# Substitutions in a nanobody against thioredoxin domain-containing protein 17

The target was thioredoxin domain-containing protein 17 from Lepeophtheirus salmonis.

Target sequence: MKADVHGYEGFLSKVKEMEALGGTLAVLFTGSIDPSSGKSWCPDCVVAEPIVDSVMKDKTEVHFLRVFVGPRDFWKDPQCPFRTNPDTRLKSIPTLIIWKSQSKLDGYDITDPNLIAMLFED

Starting nanobody, numbered sequentially along the chain: QVQLQESGGGVVGPGGSLRLACAFSGRTSSIYLVAWFRQTPGEERDFVAAIGLDGDITSYGDFVEGRFTITRDNAKNTVNLQMNFLKPEDTADYYCAAYSKSDDGSSKVYWGQGTQVTVSS

Predicted starting complex, target first:
């Protein structure tokens, strides 16, 4: 299953639904579209998203959830729930995690397709 | 450890073409992705195009609309951006960025100095 959600409450609801499917769930946290420009406020996310999508295209057995974290000001707040939630504890975006595991890829490493693919290796 | 030099910017009329080049030197074998960005003063940096190792992955910003083509020449250690059907809104400083693996396995980004593209009648 593949899905997109917007905001923290949408993330909580959808990740619970997709976790219930069983198997591996990959979650990509990315910057939201700025309505005034029609573009993502996160240029690093724009670079990473097509690379992540290309690798995930070949992982048809993996559930994939893309999470748009909200406006830039919401994300930059140190109390942002994506940063404080013990199951996410995000420090930066873009970030790709395997849900409920220690497997995580962030910074510029998320632009390396070999490292993305390695998240799914035993 | 990686140095980048952009070239090919200039002034062109609407509908014209330019070919930008990004030349790499230093530890070039560690580069796994090259991207072009553009920026106008006072605005956020826009993603233009990216190309992966051996050209396997190519991607473009939505505003490109099929007008630009990114290519890689491994023999010359260059990445080129062919820009066709240029519009005034394409006026910006264009930067290349090289995504590289450090000795410790971490990824780093190296930036060029930029090349100005001006589209005016």
């Amino acid at each position: 299953m593949k899905a997109d959600v917007h905001g923290y409450e949408g993330f909580l609801s959808k990740v619970k639904e997709m976790e219930a499917l069983g198997g591996t769930l990959a979650v990509l946290f990315t910057g939201s579209i700025d309505p005034s420009s029609g573009k993502s406020w996160c240029p690093d996310c724009v670079v990473a998203e097509p690379i992540v999508d290309s690798v995930m295209k070949d992982k048809t057995e993996v559930h994939f959830l893309r999470v748009f974290v909200g406006p830039r000001d919401f994300w930059k707040d140190p109390q942002c729930p994506f940063r404080t939630n013990p199951d996410t504890r995000l420090k930066s975006i873009p970030t790709l995690i395997i849900w409920k595991s220690q497997s995580k890829l962030d910074g510029y490493d998320i632009t390396d397709p070999n490292l993305i693919a390695m998240l799914f290796e035993d | 450890q990686v140095q980048l030099q952009e070239s090919g910017g200039g002034v062109v009329g609407p509908g014209g073409s330019l070919r930008l080049a990004c030349a790499f030197s230093g530890r070039t074998s560690s580069i796994y992705l090259v991207a072009w960005f553009r920026q106008t003063p006072g605005e956020e940096r826009d993603f233009v195009a990216a190309i992966g190792l051996d050209g396997d992955i190519t991607s473009y910003g939505d505003f490109v609309e099929g007008r630009f083509t990114i290519t890689r020449d491994n023999a010359k250690n260059t990445v080129n951006l062919q820009m066709n059907f240029l519009k005034p809104e394409d006026t910006a400083d264009y930067y290349c960025a090289a995504y590289s693996k450090s000795d410790d396995g971490s990824s780093k980004v190296y930036w060029g100095q930029g090349t100005q593209v001006t589209v005016s009648s």

All structures, and all gains or losses in binding, were computed rather than measured.

## Variant 1

Taken together, L33→A and S100→A appeared to strongly disfavor predicted binding. No reliable complex emerged. In CDR1, L33 had rested against target I51, whereas S100 in CDR3 had no stable partner, so lost hydrophobic packing at 33 was the likelier cause.

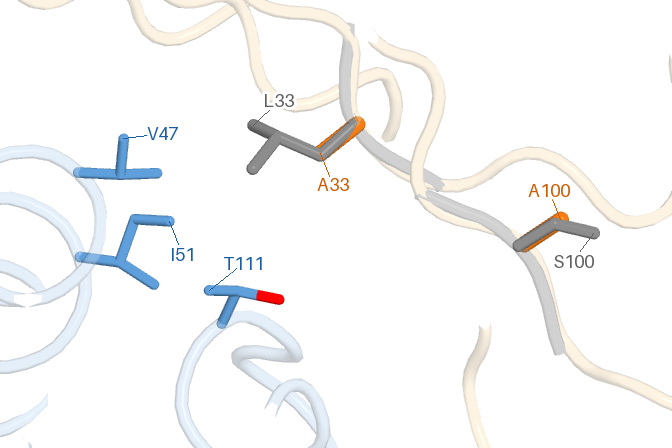
L33→A and S100→A overlaid on the reference pose near target V47, I51 and T111, with old side chains gray, new ones orange and target residues blue. The close-ups each come from a single predicted structure, whose polar contacts are dashed; the discussion ignores those that don't recur across predictions.

## Variant 2

Predicted engagement of the target intensified with S59→W and K101→R, and this variant became the reference. In CDR2, serine had reached only target P50. The broad tryptophan ring covered P50, I51, S54 and P113, and hydrogen-bonded to S54 and the P50 backbone. In CDR3, R101 kept lysine's salt bridges to target D109 and D112 and added packing against L115. Either substitution could have helped.

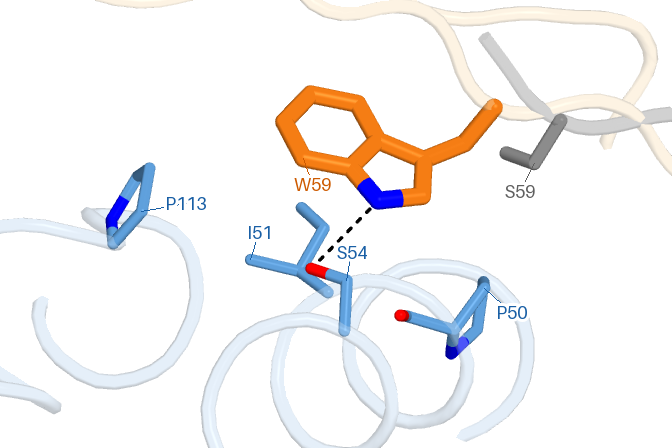
S59→W beside target P50, I51, S54 and P113.

## Variant 3

With D54→S, W59→S and G105→R, the binder was expected to bind much worse. Position 59 again contacted only target P50, and CDR2 position 54 lost a hydrogen bond to target N114. R105 in CDR3 merely grazed target D109, as glycine had. Losing the tryptophan's surface probably contributed.

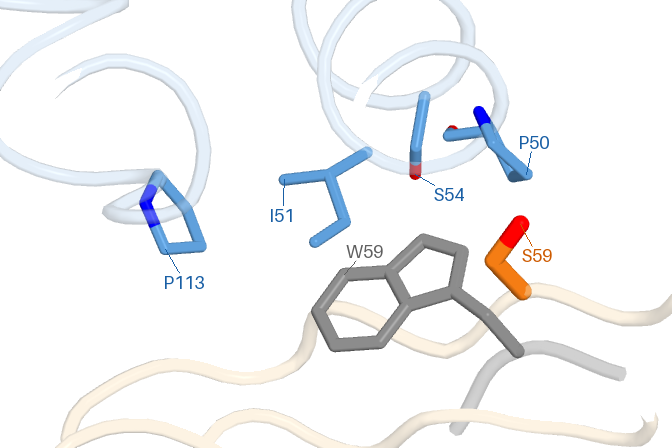
W59→S beside target P50, I51, S54 and P113.

## Variant 4

As a set, I57→L, S106→R and V109→Q appeared to favor binding in the model and were carried forward. L57 in CDR2 gained contact with target P50. In CDR3, R106 formed a salt bridge with target D109, which serine had only brushed, and Q109 added a hydrogen bond to its packing on target Y108. These polar pairings plausibly helped. Meanwhile, binder W59 traded target S54 for V46 and V47, and binder D54 lost its bond to N114.

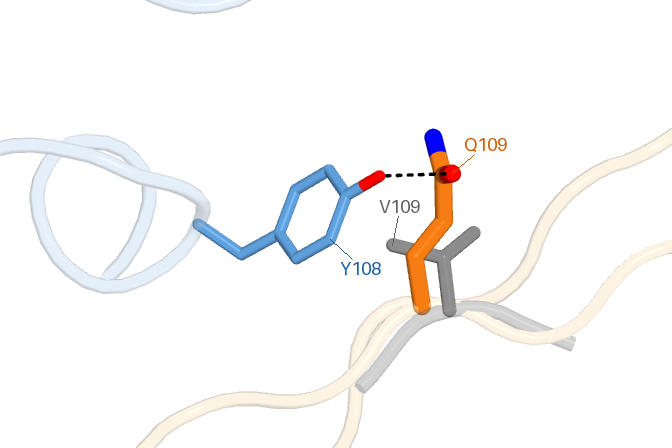
V109→Q beside target Y108.

## Variant 5

Computed engagement persisted essentially unchanged after G52→L, D103→S and G105→R, so the reference stayed. L52 in CDR2 reached target I51 and P113, where glycine had made no stable contact. In CDR3, position 103 remained unengaged and R105 only skimmed the target. Binder L57 lost target P50 and binder Y99 lost T111, perhaps offsetting the new packing.

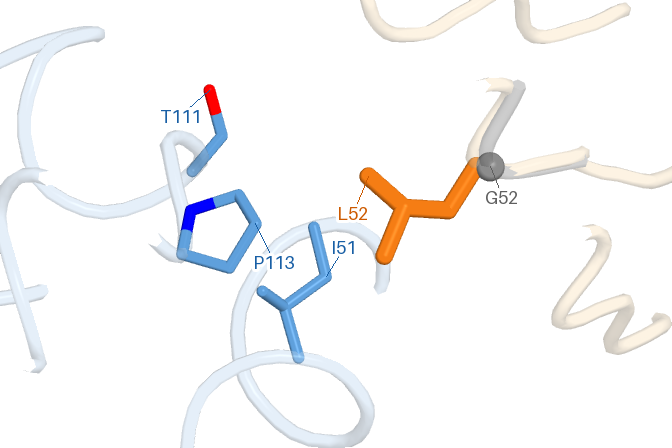
G52→L near target I51, T111 and P113.

## Variant 6

Given G52→L, G55→I and K108→A, the binder was predicted to bind better, making this the new reference. L52 again settled against the nonpolar target residues I51 and P113, and binder L57 again lost P50. I55 in CDR2 only grazed target S54, while CDR3 position 108 stayed marginal to target Y108. The contacts did not explain why this combination outperformed variant 5.

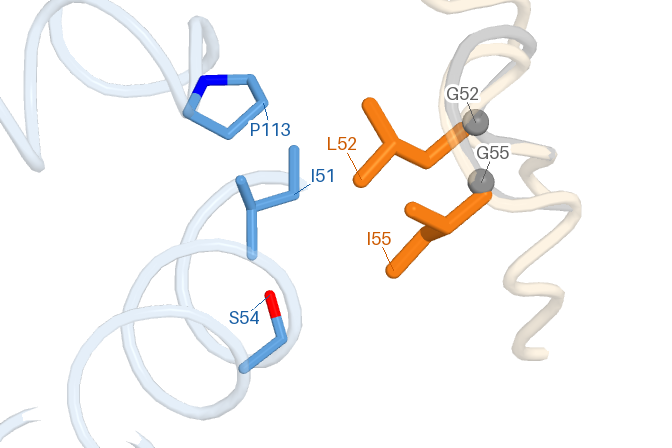
G52→L and G55→I near target I51, S54 and P113.

## Variant 7

In combination, L33→Y, D54→Y and Q109→R appeared to weigh heavily against predicted binding, although several contacts looked attractive. Y54 removed a negative charge near target D112 and lay against P113 and N114. R109 kept its hold on target Y108 and added a salt bridge to D44. Y33 retained target I51 and exchanged T111 for V47, including a backbone hydrogen bond, while binder W59 lost V46 and V47. The larger Y33 may have crowded the tryptophan.

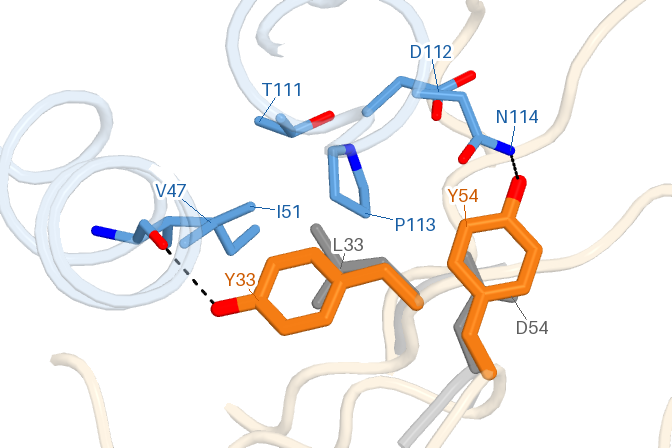
L33→Y and D54→Y near target V47, I51 and T111 through N114.

## Variant 8

Modelled engagement waned sharply with Y32→V and R106→Y, leaving no trustworthy pose. Y32 in CDR1 had hydrogen-bonded to target T111 and the Y108 backbone while lying across T111, D112 and P113. Valine lacked both its reach and its hydroxyl. Tyrosine at 106 could not replace the salt bridge to target D109, so both losses were suspect.

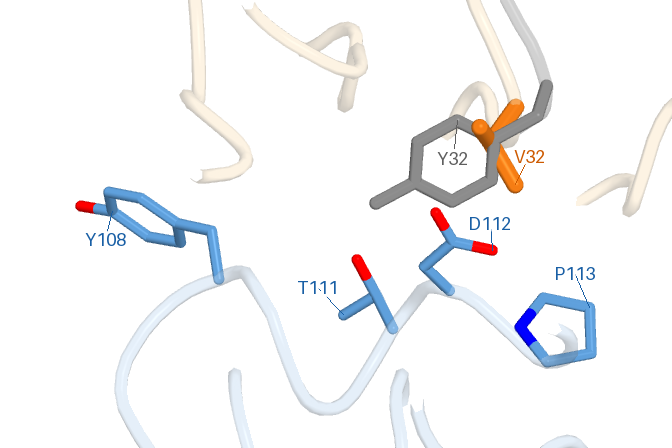
Y32→V beside target Y108, T111, D112 and P113.

## Variant 9

Once W59→S, R101→Y and S107→T were made, the binder was expected to bind far worse. Its placement became uncertain. The substitutions removed the ring covering target V47, P50 and I51 and the charge paired with target D112. They also added a methyl group at CDR3 position 107, which had sat against target Y108 with its backbone bonded to D109. Their effects could not be separated.

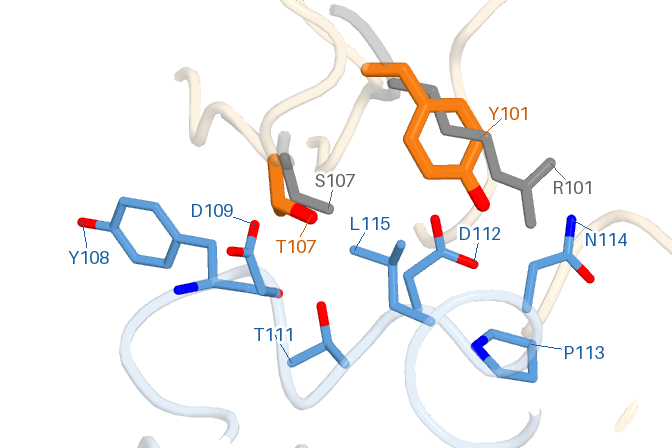
R101→Y and S107→T overlaid on the reference pose near target Y108, D109, D112 and L115.

## Variant 10

Jointly, L33→N, R106→A and S107→V appeared highly unfavorable for computed binding. No dependable complex was obtained. Asparagine put a polar amide where leucine had met target I51 and T111, and alanine removed the charge facing target D109. Branched valine may also have fitted poorly beside target Y108.

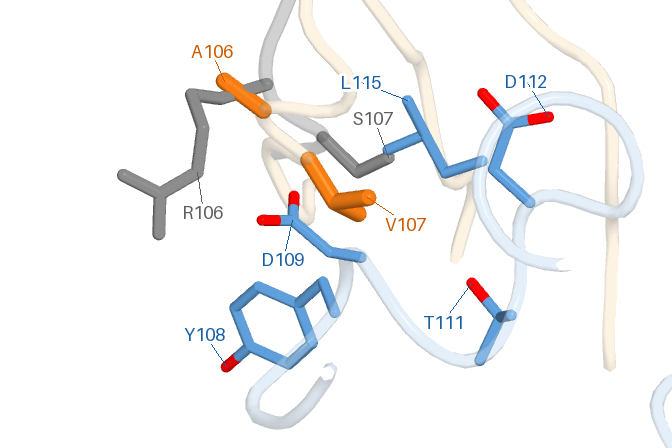
S107→V and R106→A overlaid on the reference pose near target Y108, D109 and D112.

## Variant 11

Predicted engagement by the L52→N, D103→S and Q109→V variant fell steeply. N52 scarcely reached target I51 and P113, a nonpolar patch seemingly better suited to leucine. V109 still packed against target Y108 but lost the hydrogen bond. Position 103 had no stable contact before or after, pointing toward the other two substitutions.

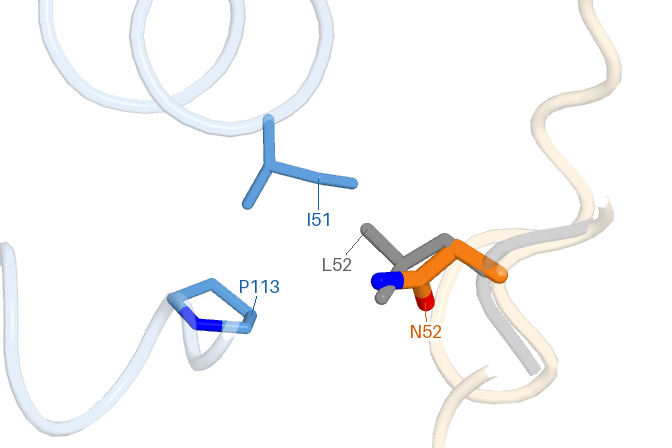
L52→N beside target I51 and P113.

## Variant 12

With Y32→F and Y99→V in place, the binder was predicted to bind much worse. F32 preserved the packing on target T111, D112 and P113 but lost both hydrogen bonds. In CDR3, the shorter V99 barely reached target Y108, which tyrosine had leaned on. Ring packing at 32 thus seemed insufficient, though the loss at 99 could also account for the drop.

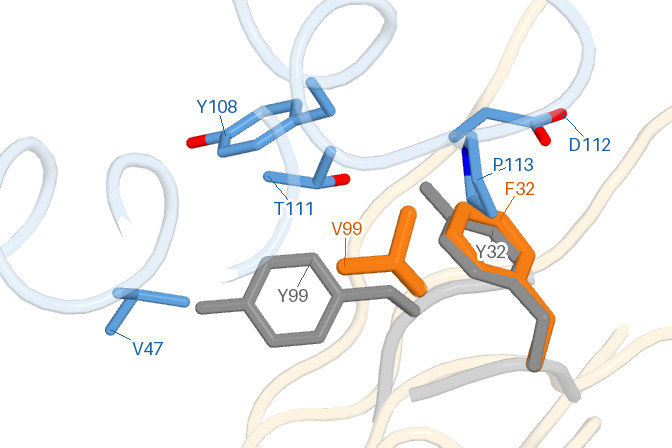
Y32→F and Y99→V near target V47, Y108, T111, D112 and P113.

## Variant 13

As a pair, Y32→K and D54→L appeared to disfavor binding in the model. K32 formed a salt bridge with target D112 but gave up tyrosine's packing and hydrogen bonds. L54 removed the like charge near D112 without finding a partner. Better charge matching apparently did not make up for the tyrosine.

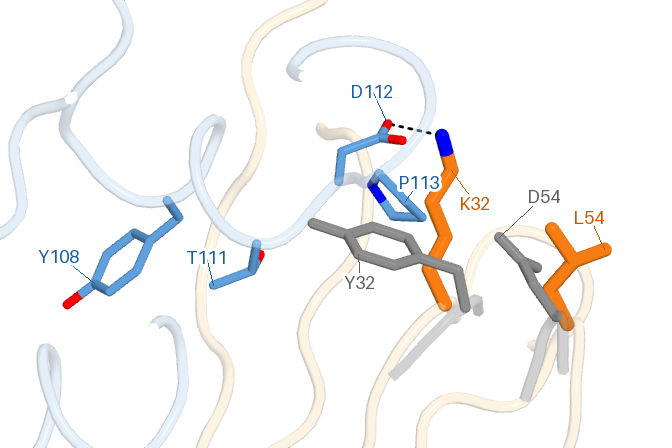
Y32→K and D54→L near target Y108, T111, D112 and P113.

## Variant 14

Computed engagement waned with V34→I, W59→S and Q109→V. S59 retained only target P50, losing V47, I51 and the bond to the V46 backbone. V109 lost its hydrogen bond to target Y108, and binder Y99 no longer packed there. CDR1 position 34 remained unengaged, so the two reversions were the likelier causes.

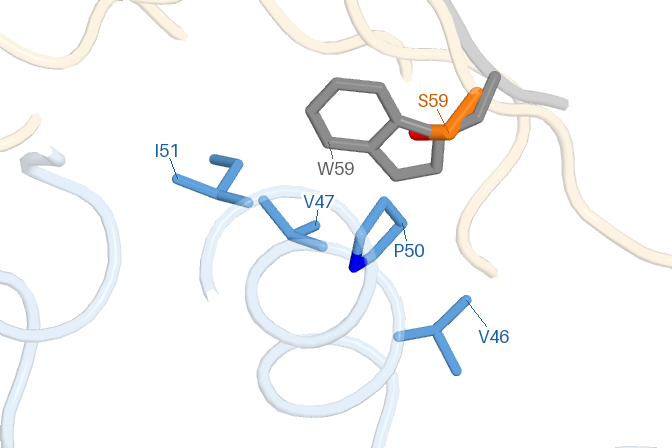
W59→S beside target V46, V47, P50 and I51.

## Variant 15

After L33→A, W59→S and R101→Y, the binder was expected to bind far worse. The model could not place it reliably. Two large side chains that had contacted target I51 were cut back, and the salt bridge to target D112 was removed, probably weakening hydrophobic and electrostatic anchoring together.

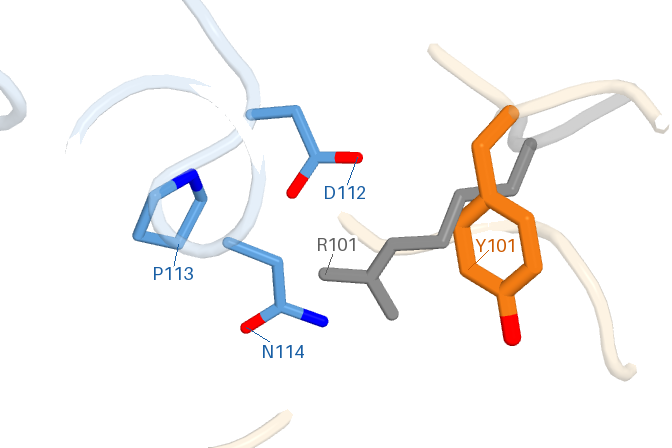
R101→Y overlaid on the reference pose near target D112, P113 and N114.

## What the predictions favored

Variant 6 was the best overall, with a confidently modelled interface and far better predicted binding than the start. It carried G52→L, G55→I, I57→L, S59→W, K101→R, S106→R, K108→A and V109→Q.

Final sequence: QVQLQESGGGVVGPGGSLRLACAFSGRTSSIYLVAWFRQTPGEERDFVAAILLDIDLTWYGDFVEGRFTITRDNAKNTVNLQMNFLKPEDTADYYCAAYSRSDDGRSAQYWGQGTQVTVSS

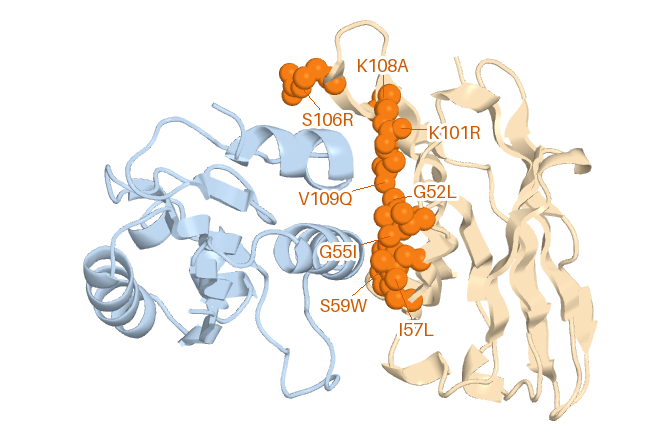
The final complex, with the target pale blue, the binder pale orange and side chains differing from the start as orange spheres.

The predictions favored hydrophobic cover over target V46, V47, P50, I51 and P113, supplied by binder L33, L52, W59 and framework F37 and F47. Around target Y108 and T111, they favored side chains that both packed and hydrogen-bonded, namely binder Y32 and Q109, supported by aromatic Y99 and small S107. Charges were complementary: binder R101 met target D112, R106 met D109, and framework D46 met K39.

Since substitutions always came in groups, individual preferences remained inferences. The predictions argued against replacing Y32 or L33, shrinking W59 or Y99, making position 52 polar, branching position 107, or removing the positive charge at 101 or 106. Binder D54 remained close to the like charge of target D112, but no variant that replaced it improved, and extra salt bridges did not rescue variants that disturbed the main packing contacts.